# Mutating an antibody against a single-stranded DNA-binding protein

The starting design is an antibody Fv, a paired heavy-chain and light-chain variable domain, set against a single-stranded DNA-binding protein from Actinomycetota.

Target: MSKLKTTAKPETTANLALLRGSIAGEQVSRDLPSGATVVQFDVSTTVIDGEKSKKVSVPVSWVDPPPSALAPIQAGLEVIVVGTVRRRFFRAGGSTQSRTEVVVDAVVPARRSKQVQALISDTAARVAGVV

Starting design: VH: EVQLQESGPSLVKPSQTLSLTCSVTGDSDTNAARSWIRKFPGNKLEYMGYIKYKGKTKYHPSLKSRISITRDTSKNQYYLQLNSVTTEDTATYYCARNPGKYWGQGTSVTVSS VL: DIVLTQSPATLSVTPGDSVSLSCRASQSADGYLHWYQQKSHESPRLLIKYDTMPASGIPSRFSGSGSGTDFTLSINSVETEDFGMYFCQQENEKSVTFGGGTKLEIK

Here is the predicted structure of the unmutated complex.
């Protein structure tokens, strides 16, 4: 009975975040030195911590969003965000600071059910090969 | 598919103005910045500057006194002018769309008497 | 301006080797560091954007890591099509700058 070799688990990893929440506050727009536009906003999510629920604000950065994709993004809109978690270090006020944020791959209004389902399915498939 | 193509002279005399055109096809993203980058002999890359669709420009500080980037949106073209060239401006010139996923093929420019 | 120093200047390897290319910044470039490949007579090809994010269509053997001033491009199991120049580029703060490049060549 010689024949089965157990394959090792994949060596690759994934860095993916999926958020469902509401756009909180005003979006902020600025240009990078290359002229790329960075749009920043927060997504308010609810986290269950034991018996409590609390709102957690997640910073989101979106580089060069297409105008048609950005147009519906406004405070109060419920969205699905898929992206990459990044921690940046930078200097401010004479000290090193850090910022943890989700860098957007896709943002879809939650009411667009077919687009949401497609996005979730695609995201799940991307992760499935890791486990 | 987005395509960019540089055109212009391959030889320019010192003290003249280098003028290049980038022709863009297949690009529906009008907000993306359009840029010029050059590669010197010896594989050194320099970001020269950009123009945005609405006309905002920003230039490399060392070039600011002699560079101009302009565009004609009706032709889907944008342009580089570099005044008062010297032999140190000999390079391969690329047009690109930021972030730098789309580049032209590049055009070789020699500045020589 | 932020100066990017790439090392080594040349790296000679055999296909199948795994390699790491270094890019060091004179001050923090965190969040806005990109990697390009350029083969002879070709235009630069974006590999990694914003420190660690693969560009669309880039093979999984390419990965970016690092933070602050020290950044690494890793290539697991180099293939024959991978030989060429590799550049890092940053756009943090006031300007866009490129590293001097690393040449990846066949041993």
């Amino acid at each position: 009975m010689s024949k089965l070799k157990t394959t090792a688990k994949p060596e690759t990893t994934a860095n993916l975040a999926l958020l469902r929440g509401s756009i909180a506050g005003e979006q902020v727009s600025r240009d990078l030195p290359s002229g790329a536009t960075v749009v920043q906003f927060d997504v308010s999510t609810t986290v269950i911590d034991g018996e409590k629920s609390k709102k957690v604000s997640v910073p989101v950065s979106w580089v060069d969003p297409p105008p048609s994709a950005l147009a519906p993004i406004q405070a109060g809109l419920e969205v699905i965000v898929v992206g990459t978690v990044r921690r940046r270090f930078f200097r401010a006020g004479g000290s090193t600071q850090s910022r943890t944020e989700v860098v957007v791959d896709a943002v879809v209004p939650a009411r667009r059910s077919k687009q949401v389902q497609a996005l979730i399915s695609d995201t799940a498939a991307r992760v499935a090969g890791v486990v | 598919e987005v395509q960019l193509q540089e055109s212009g002279p391959s030889l320019v005399k010192p003290s003249q103005t280098l003028s290049l055109t980038c022709s863009v096809t297949g690009d529906s993203d009008t907000n993306a910045a359009r840029s010029w980058i050059r590669k010197f002999p010896g594989n050194k890359l320099e970001y020269m500057g950009y123009i945005k669709y609405k006309g905002k420009t920003k230039y490399h500080p060392s070039l600011k006194s002699r560079i101009s980037i302009t565009r004609d949106t009706s032709k889907n073209q944008y342009y580089l002018q570099l005044n008062s060239v010297t032999t140190e401006d000999t390079a391969t010139y690329y047009c690109a769309r930021n972030p730098g996923k789309y580049w032209g093929q590049g055009t070789s420019v020699t500045v020589s008497s | 301006d932020i100066v990017l120093t790439q090392s080594p200047a040349t790296l000679s390897v055999t296909p199948g080797d795994s390699v790491s290319l270094s890019c060091r910044a004179s001050q923090s470039a965190d969040g806005y560091l990109h990697w390009y490949q350029q083969k002879s007579h070709e235009s630069p090809r974006l590999l990694i954007k914003y420190d660690t994010m693969p560009a669309s269509g880039i093979p999984s053997r390419f990965s970016g890591s690092g933070s602050g001033t020290d950044f690494t491009l890793s290539i697991n199991s180099v293939e024959t099509e991978d030989f060429g120049m590799y550049f890092c580029q940053q756009e943090n703060e006031k300007s866009v700058t490129f590293g001097g490049g690393t040449k990846l060549e066949i041993k």

Residues are numbered sequentially along each chain. All structures and binding effects here are predictions from modelled interfaces, not measurements.

The Fv closes around the target's L32–G35 turn. Heavy-chain Y47, Y50 and N98 and light-chain E91 and V96 surround target S34, while heavy-chain K52 and K56 form salt bridges with target D31. To one side, light-chain CDR-L1 lies along target R88 and F89. Each mutant is compared with the baseline, the best design so far.

## Heavy-chain K52T + light-chain Y32D + M53N

Heavy-chain K52 pairs with target D31 and hydrogen-bonds to G35 and T37. Light-chain Y32 meets target R30, L32 and R88, and light-chain M53 rests on target V103.

The mutant ranks worse. The pose shifts, and although N53 hydrogen-bonds to target T84, T52 and D32 touch little. Their shorter side chains probably cannot replace the lost contacts.

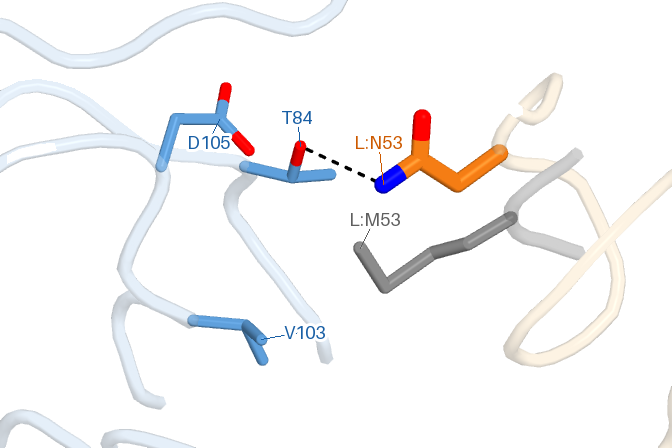
Light-chain M53N near target T84, V103 and D105, with the old side chain gray, the new one orange and target residues blue. The close-ups each come from a single predicted structure, whose polar contacts are dashed; some don't hold up in repeat predictions, and the text doesn't count them.

## Light-chain G31S

G31 only grazes target R86 and R88. With serine here, computed binding is about the same, so the baseline stays.

In a shifted pose, the S31 backbone hydrogen-bonds to target R86, and light-chain D30 gains a salt bridge with target R88. Hydrogen bonds to target R30 and the S34 backbone disappear, perhaps cancelling the gains.

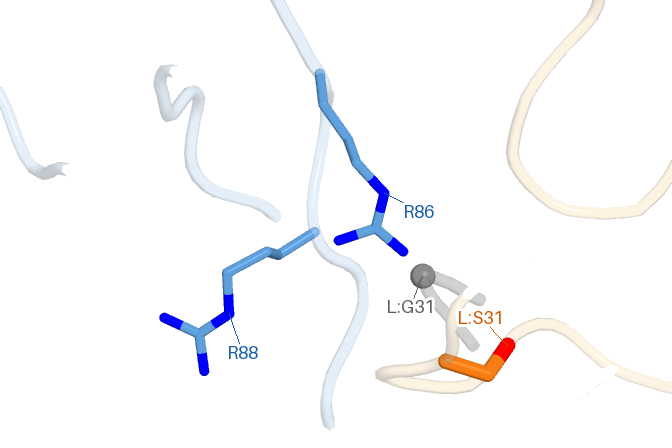
Light-chain G31S beside target R86 and R88.

## Heavy-chain K58R + P99G + light-chain G31S

Heavy-chain K58 and P99 brush target P33 and D64, respectively, and light-chain G31 skims target R86 and R88.

This mutant ranks better, and all three mutations enter the baseline. R58 lies against target P33, while G99 makes no steady contact. The new bonds to target R86 and R88 return, this time without losing the S34 backbone bond. Since G31S alone changed little, one or both heavy-chain mutations probably contribute.

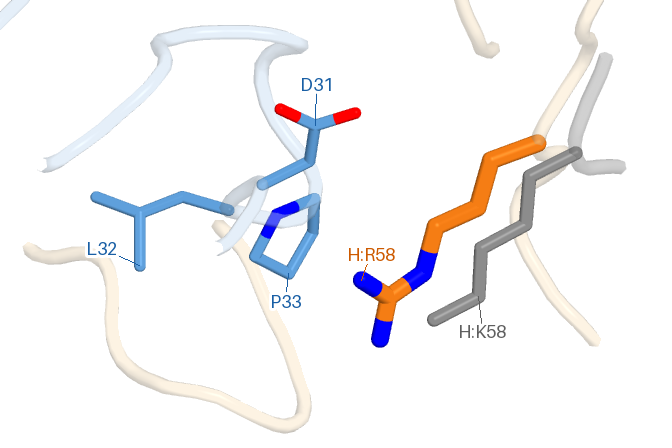
Heavy-chain K58R near target D31, L32 and P33.

## Heavy-chain R58G + light-chain Y32F + E91D

Heavy-chain R58 covers target P33. Light-chain Y32 now touches target L32, V63 and R86, and light-chain E91 meets target L32 and S34.

The ranking hardly moves, and the baseline is kept. In a shifted pose, F32 sits on target L32 and V38, and D91 bonds to both the backbone and side chain of target S34. G58 loses contact and the heavy chain loosens around the turn, possibly offsetting new light-chain bonds to target R30 and R86.

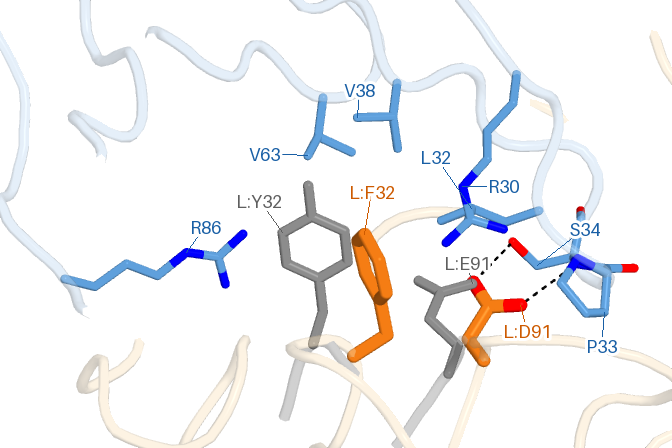
Light-chain Y32F + E91D near target L32, S34, V38 and R86.

## Light-chain A29V

A29 makes only glancing contact with target F89. Computed binding goes down with valine.

V29 finds no steady partner, the pose shifts, and light-chain D30 and S31 lose their bonds to target R86, R88 and F89. The branched side chain may disturb how CDR-L1 meets this strand.

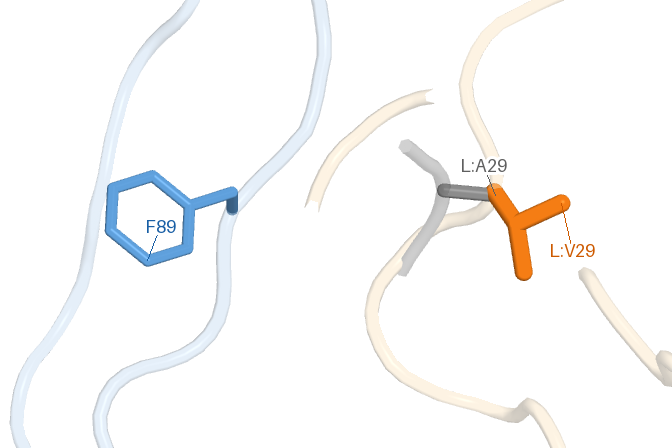
Light-chain A29V beside target F89.

## Light-chain D30E

D30 forms a salt bridge with target R88 and a backbone-to-backbone hydrogen bond with F89. By the model, the glutamate mutant is less likely to bind.

E30 keeps the backbone bond and touches target F90, but the salt bridge is gone. The charge is unchanged, so the extra carbon probably misplaces the carboxylate.

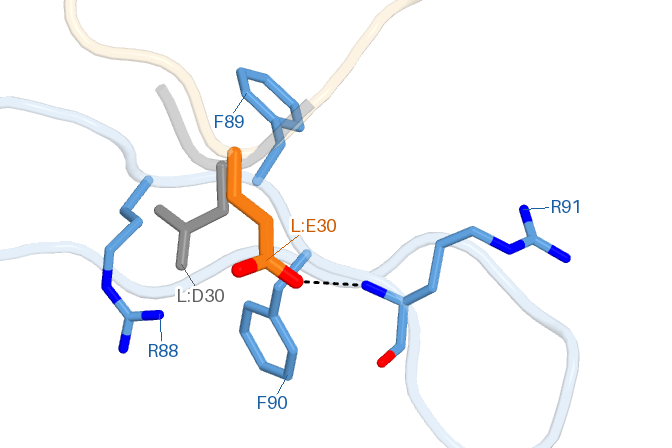
Light-chain D30E near target R88, F89 and F90.

## Heavy-chain Y50T

The Y50 ring spans target P33, S34 and G35. Threonine ranks worse.

T50 hydrogen-bonds to the target P33 backbone, but heavy-chain Y47 lets go of target S34, and heavy-chain A33 of target G35. A small polar group seems a poor substitute for a broad ring against this turn.

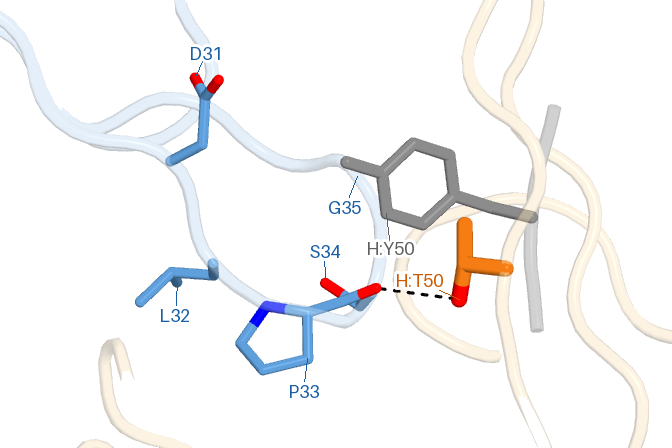
Heavy-chain Y50T at the target's P33–G35 turn.

## Heavy-chain Y50L + light-chain S28M + E93W

Heavy-chain Y50 covers the turn, light-chain S28 grazes target F89, and light-chain E93 forms a salt bridge with target R30.

Computed binding falls. M28 settles on target F89 and W93 spreads over target R30–L32 and V38, but L50 misses target G35. The R30 salt bridge goes, as do heavy-chain bonds to target D31, G35 and T37. The added nonpolar contact apparently cannot repay these losses.

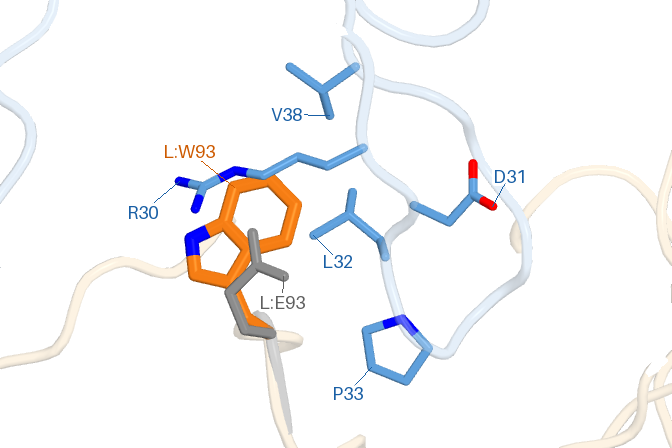
Light-chain E93W near target R30, L32 and V38.

## Heavy-chain A32Y

A32 has no steady target contact. With tyrosine, computed binding goes up, and the mutation joins the baseline.

Y32 lies against target D64, and the other contacts hold. The larger side chain likely helps by reaching surface that alanine leaves uncovered.

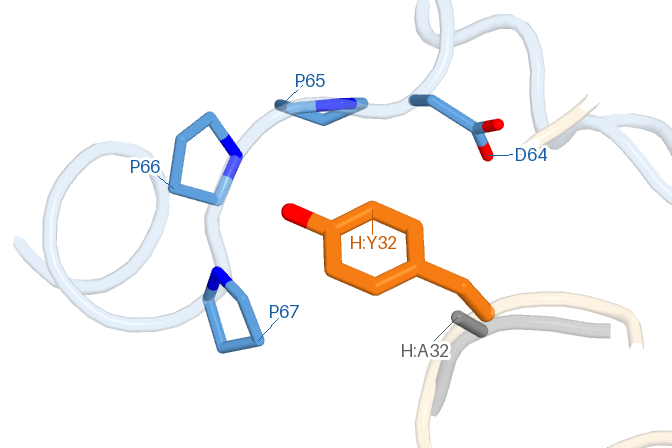
Heavy-chain A32Y beside target D64–P67.

## Light-chain N92F

N92 sits at the fringe of target L32 and P33. The mutant ranks worse.

F92 merely brushes target F89, and in the shifted pose light-chain D30 loses its bonds to target R88 and F89. The ring seems to unsettle the interface without finding a place of its own.

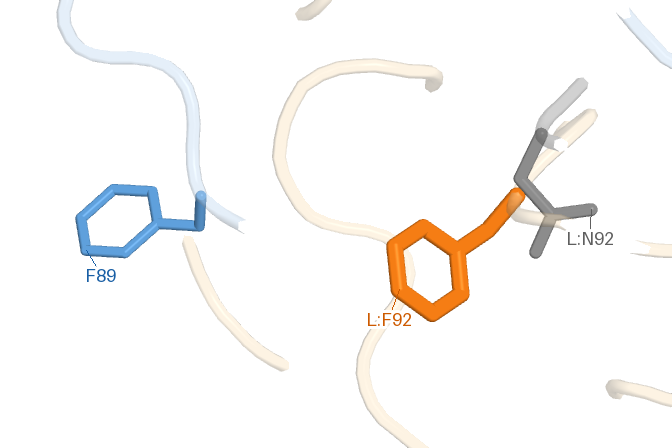
Light-chain N92F near target F89.

## Heavy-chain N31S + Y32A + light-chain D30T

Heavy-chain N31 and Y32 touch target P67 and D64, respectively, while light-chain D30 engages target R88–F90.

The model rates this mutant less likely to bind. All three replacements make faint contact or none. Y32A undoes the earlier gain and threonine has no charge to offer target R88, so the cost is plausibly shared.

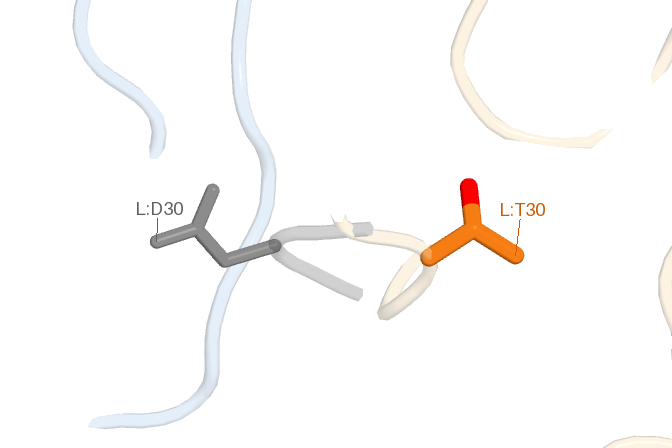
Light-chain D30T, with the old binder laid onto the new pose and no target residue close enough to draw.

## Heavy-chain Y50K + light-chain S31N + Y32R

Heavy-chain Y50 covers the turn, the light-chain S31 backbone bonds to target R86, and light-chain Y32 contacts target L32, V63 and R86.

The mutant ranks far worse. Its placement is too uncertain for contacts to explain why, though swapping two rings for positive charges may suit this arginine-rich site poorly.

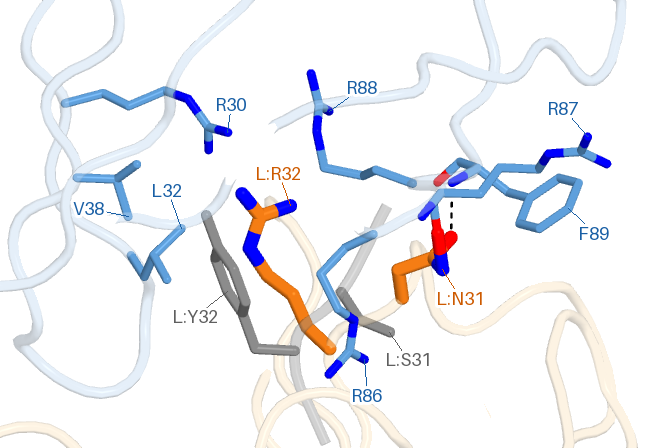
Light-chain Y32R + S31N near target R30, L32, R86 and R88.

## Heavy-chain Y50T + light-chain Y32W + D51Q

Both tyrosines lie against the target as before, and light-chain D51 forms a salt bridge with target R86.

Computed binding drops sharply. W32 extends to target V38 and V103, but neutral Q51 loses the salt bridge, and T50 again trades ring packing for a bond to the target P33 backbone. Heavy-chain N31, Y32 and A33 lose their contacts too. Y50T was unfavorable alone and probably accounts for part of the fall.

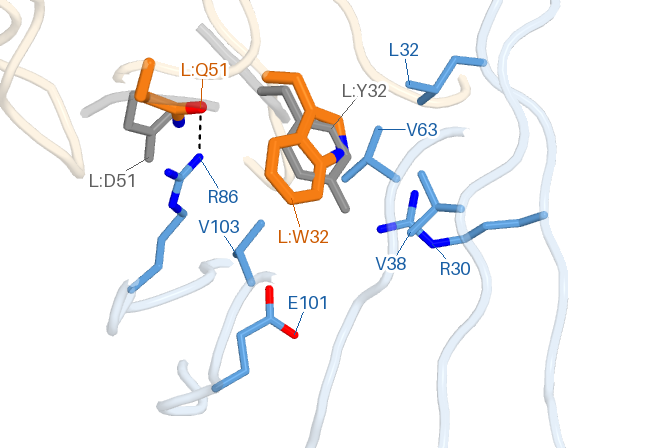
Light-chain Y32W + D51Q near target L32, V63, R86 and V103.

## Heavy-chain Y50L + K52F + light-chain V96M

Heavy-chain Y50 and light-chain V96 flank target P33 and S34, while heavy-chain K52 bonds to target D31, G35 and T37.

By the model, this mutant is much less likely to bind. All three new side chains touch target P33, but F52 cannot form lysine's bonds, and heavy-chain K56 also releases target D31. The turn appears to need polar partners as well as packing.

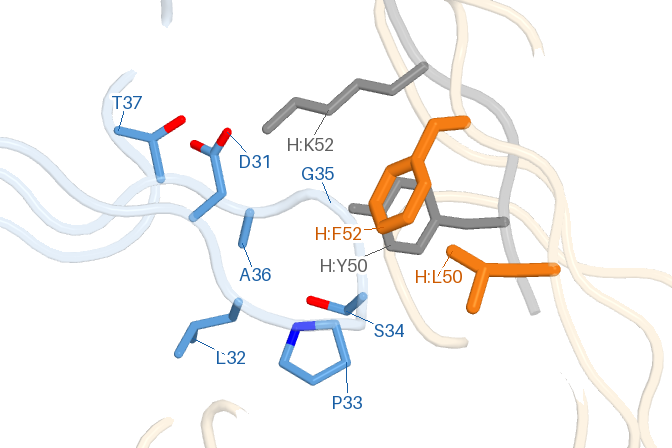
Heavy-chain K52F + Y50L around target D31–T37.

## Heavy-chain K56Y

K56 forms a salt bridge with target D31. Tyrosine leaves computed binding essentially level and is not carried forward.

Y56 makes no steady contact. The lost bridge may be dispensable because heavy-chain K52 still pairs with the same aspartate.

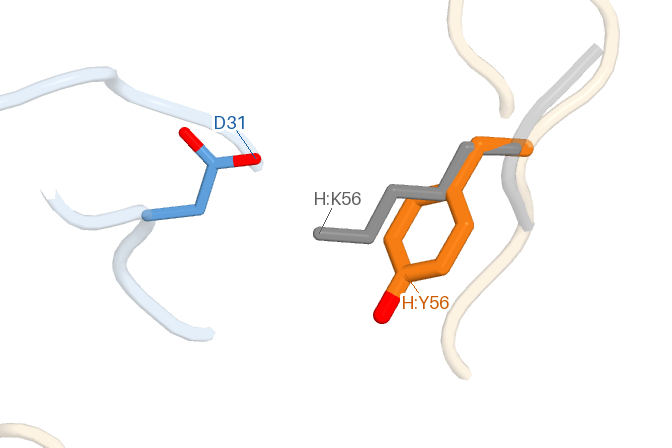
Heavy-chain K56Y near target D31.

## Heavy-chain N31G + light-chain Y32F + E93D

Heavy-chain N31 rests on target P67, light-chain Y32 touches target L32, V63 and R86, and light-chain E93 pairs with target R30.

This combination ranks far worse. The pose shifts: G31 barely reaches target P67, F32 meets target L32 and R88, and D93 loses the salt bridge. Light-chain D30 also loses its bonds to target R88 and F89. Y32F appeared in a neutral mutant earlier, so the other mutations, or the combination, may be responsible.

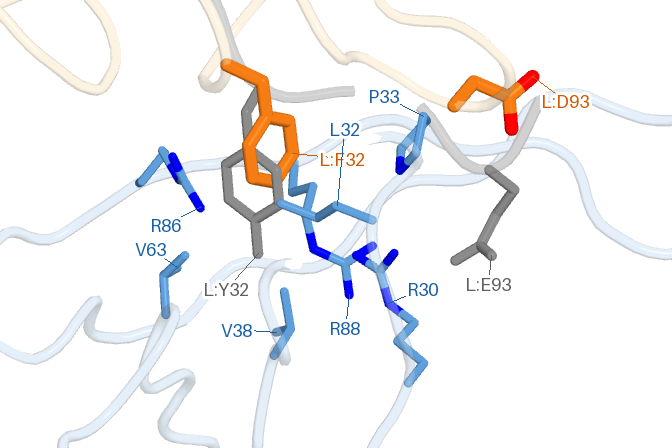
Light-chain Y32F + E93D near target R30, L32, P33 and R88.

## What this target wants from a binder

The best design carries heavy-chain A32Y + K58R + P99G and light-chain G31S. It ranks far better than the start, with a confidently predicted interface.

Final design: VH: EVQLQESGPSLVKPSQTLSLTCSVTGDSDTNYARSWIRKFPGNKLEYMGYIKYKGKTRYHPSLKSRISITRDTSKNQYYLQLNSVTTEDTATYYCARNGGKYWGQGTSVTVSS VL: DIVLTQSPATLSVTPGDSVSLSCRASQSADSYLHWYQQKSHESPRLLIKYDTMPASGIPSRFSGSGSGTDFTLSINSVETEDFGMYFCQQENEKSVTFGGGTKLEIK

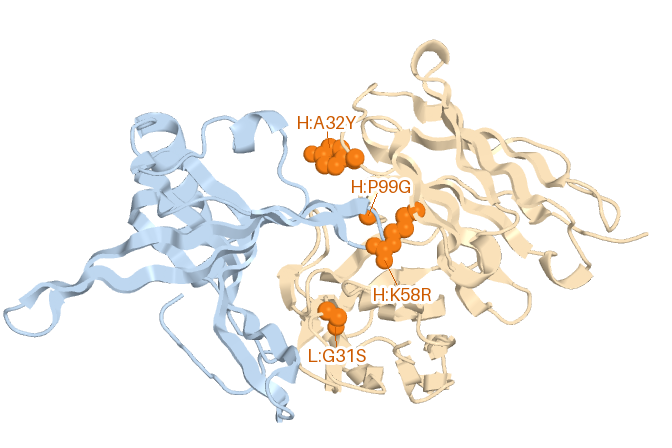
The final complex, with the target pale blue, the binder pale orange and side chains that differ from the start as orange spheres.

The predictions favor enclosing the target's P33–G35 turn with both rings and polar groups. That means tyrosine at heavy-chain 50, hydrogen bonds to target S34 from heavy-chain Y47 and an acid at light-chain 91, and probably lysine at heavy-chain 52 for target D31, G35 and T37. Heavy-chain K56 looks replaceable, while tyrosine at heavy-chain 32 adds useful contact with target D64.

On the light chain, the favored design answers target arginines with acids: D30 for R88, D51 for R86 and E93 for R30. Only position 30 was changed alone, and there aspartate outranks glutamate. An aromatic ring at light-chain 32 covers target L32.

The predictions argue against extra bulk at light-chain 29 and 92, losing the ring at heavy-chain 50, and trading polar networks for nonpolar packing.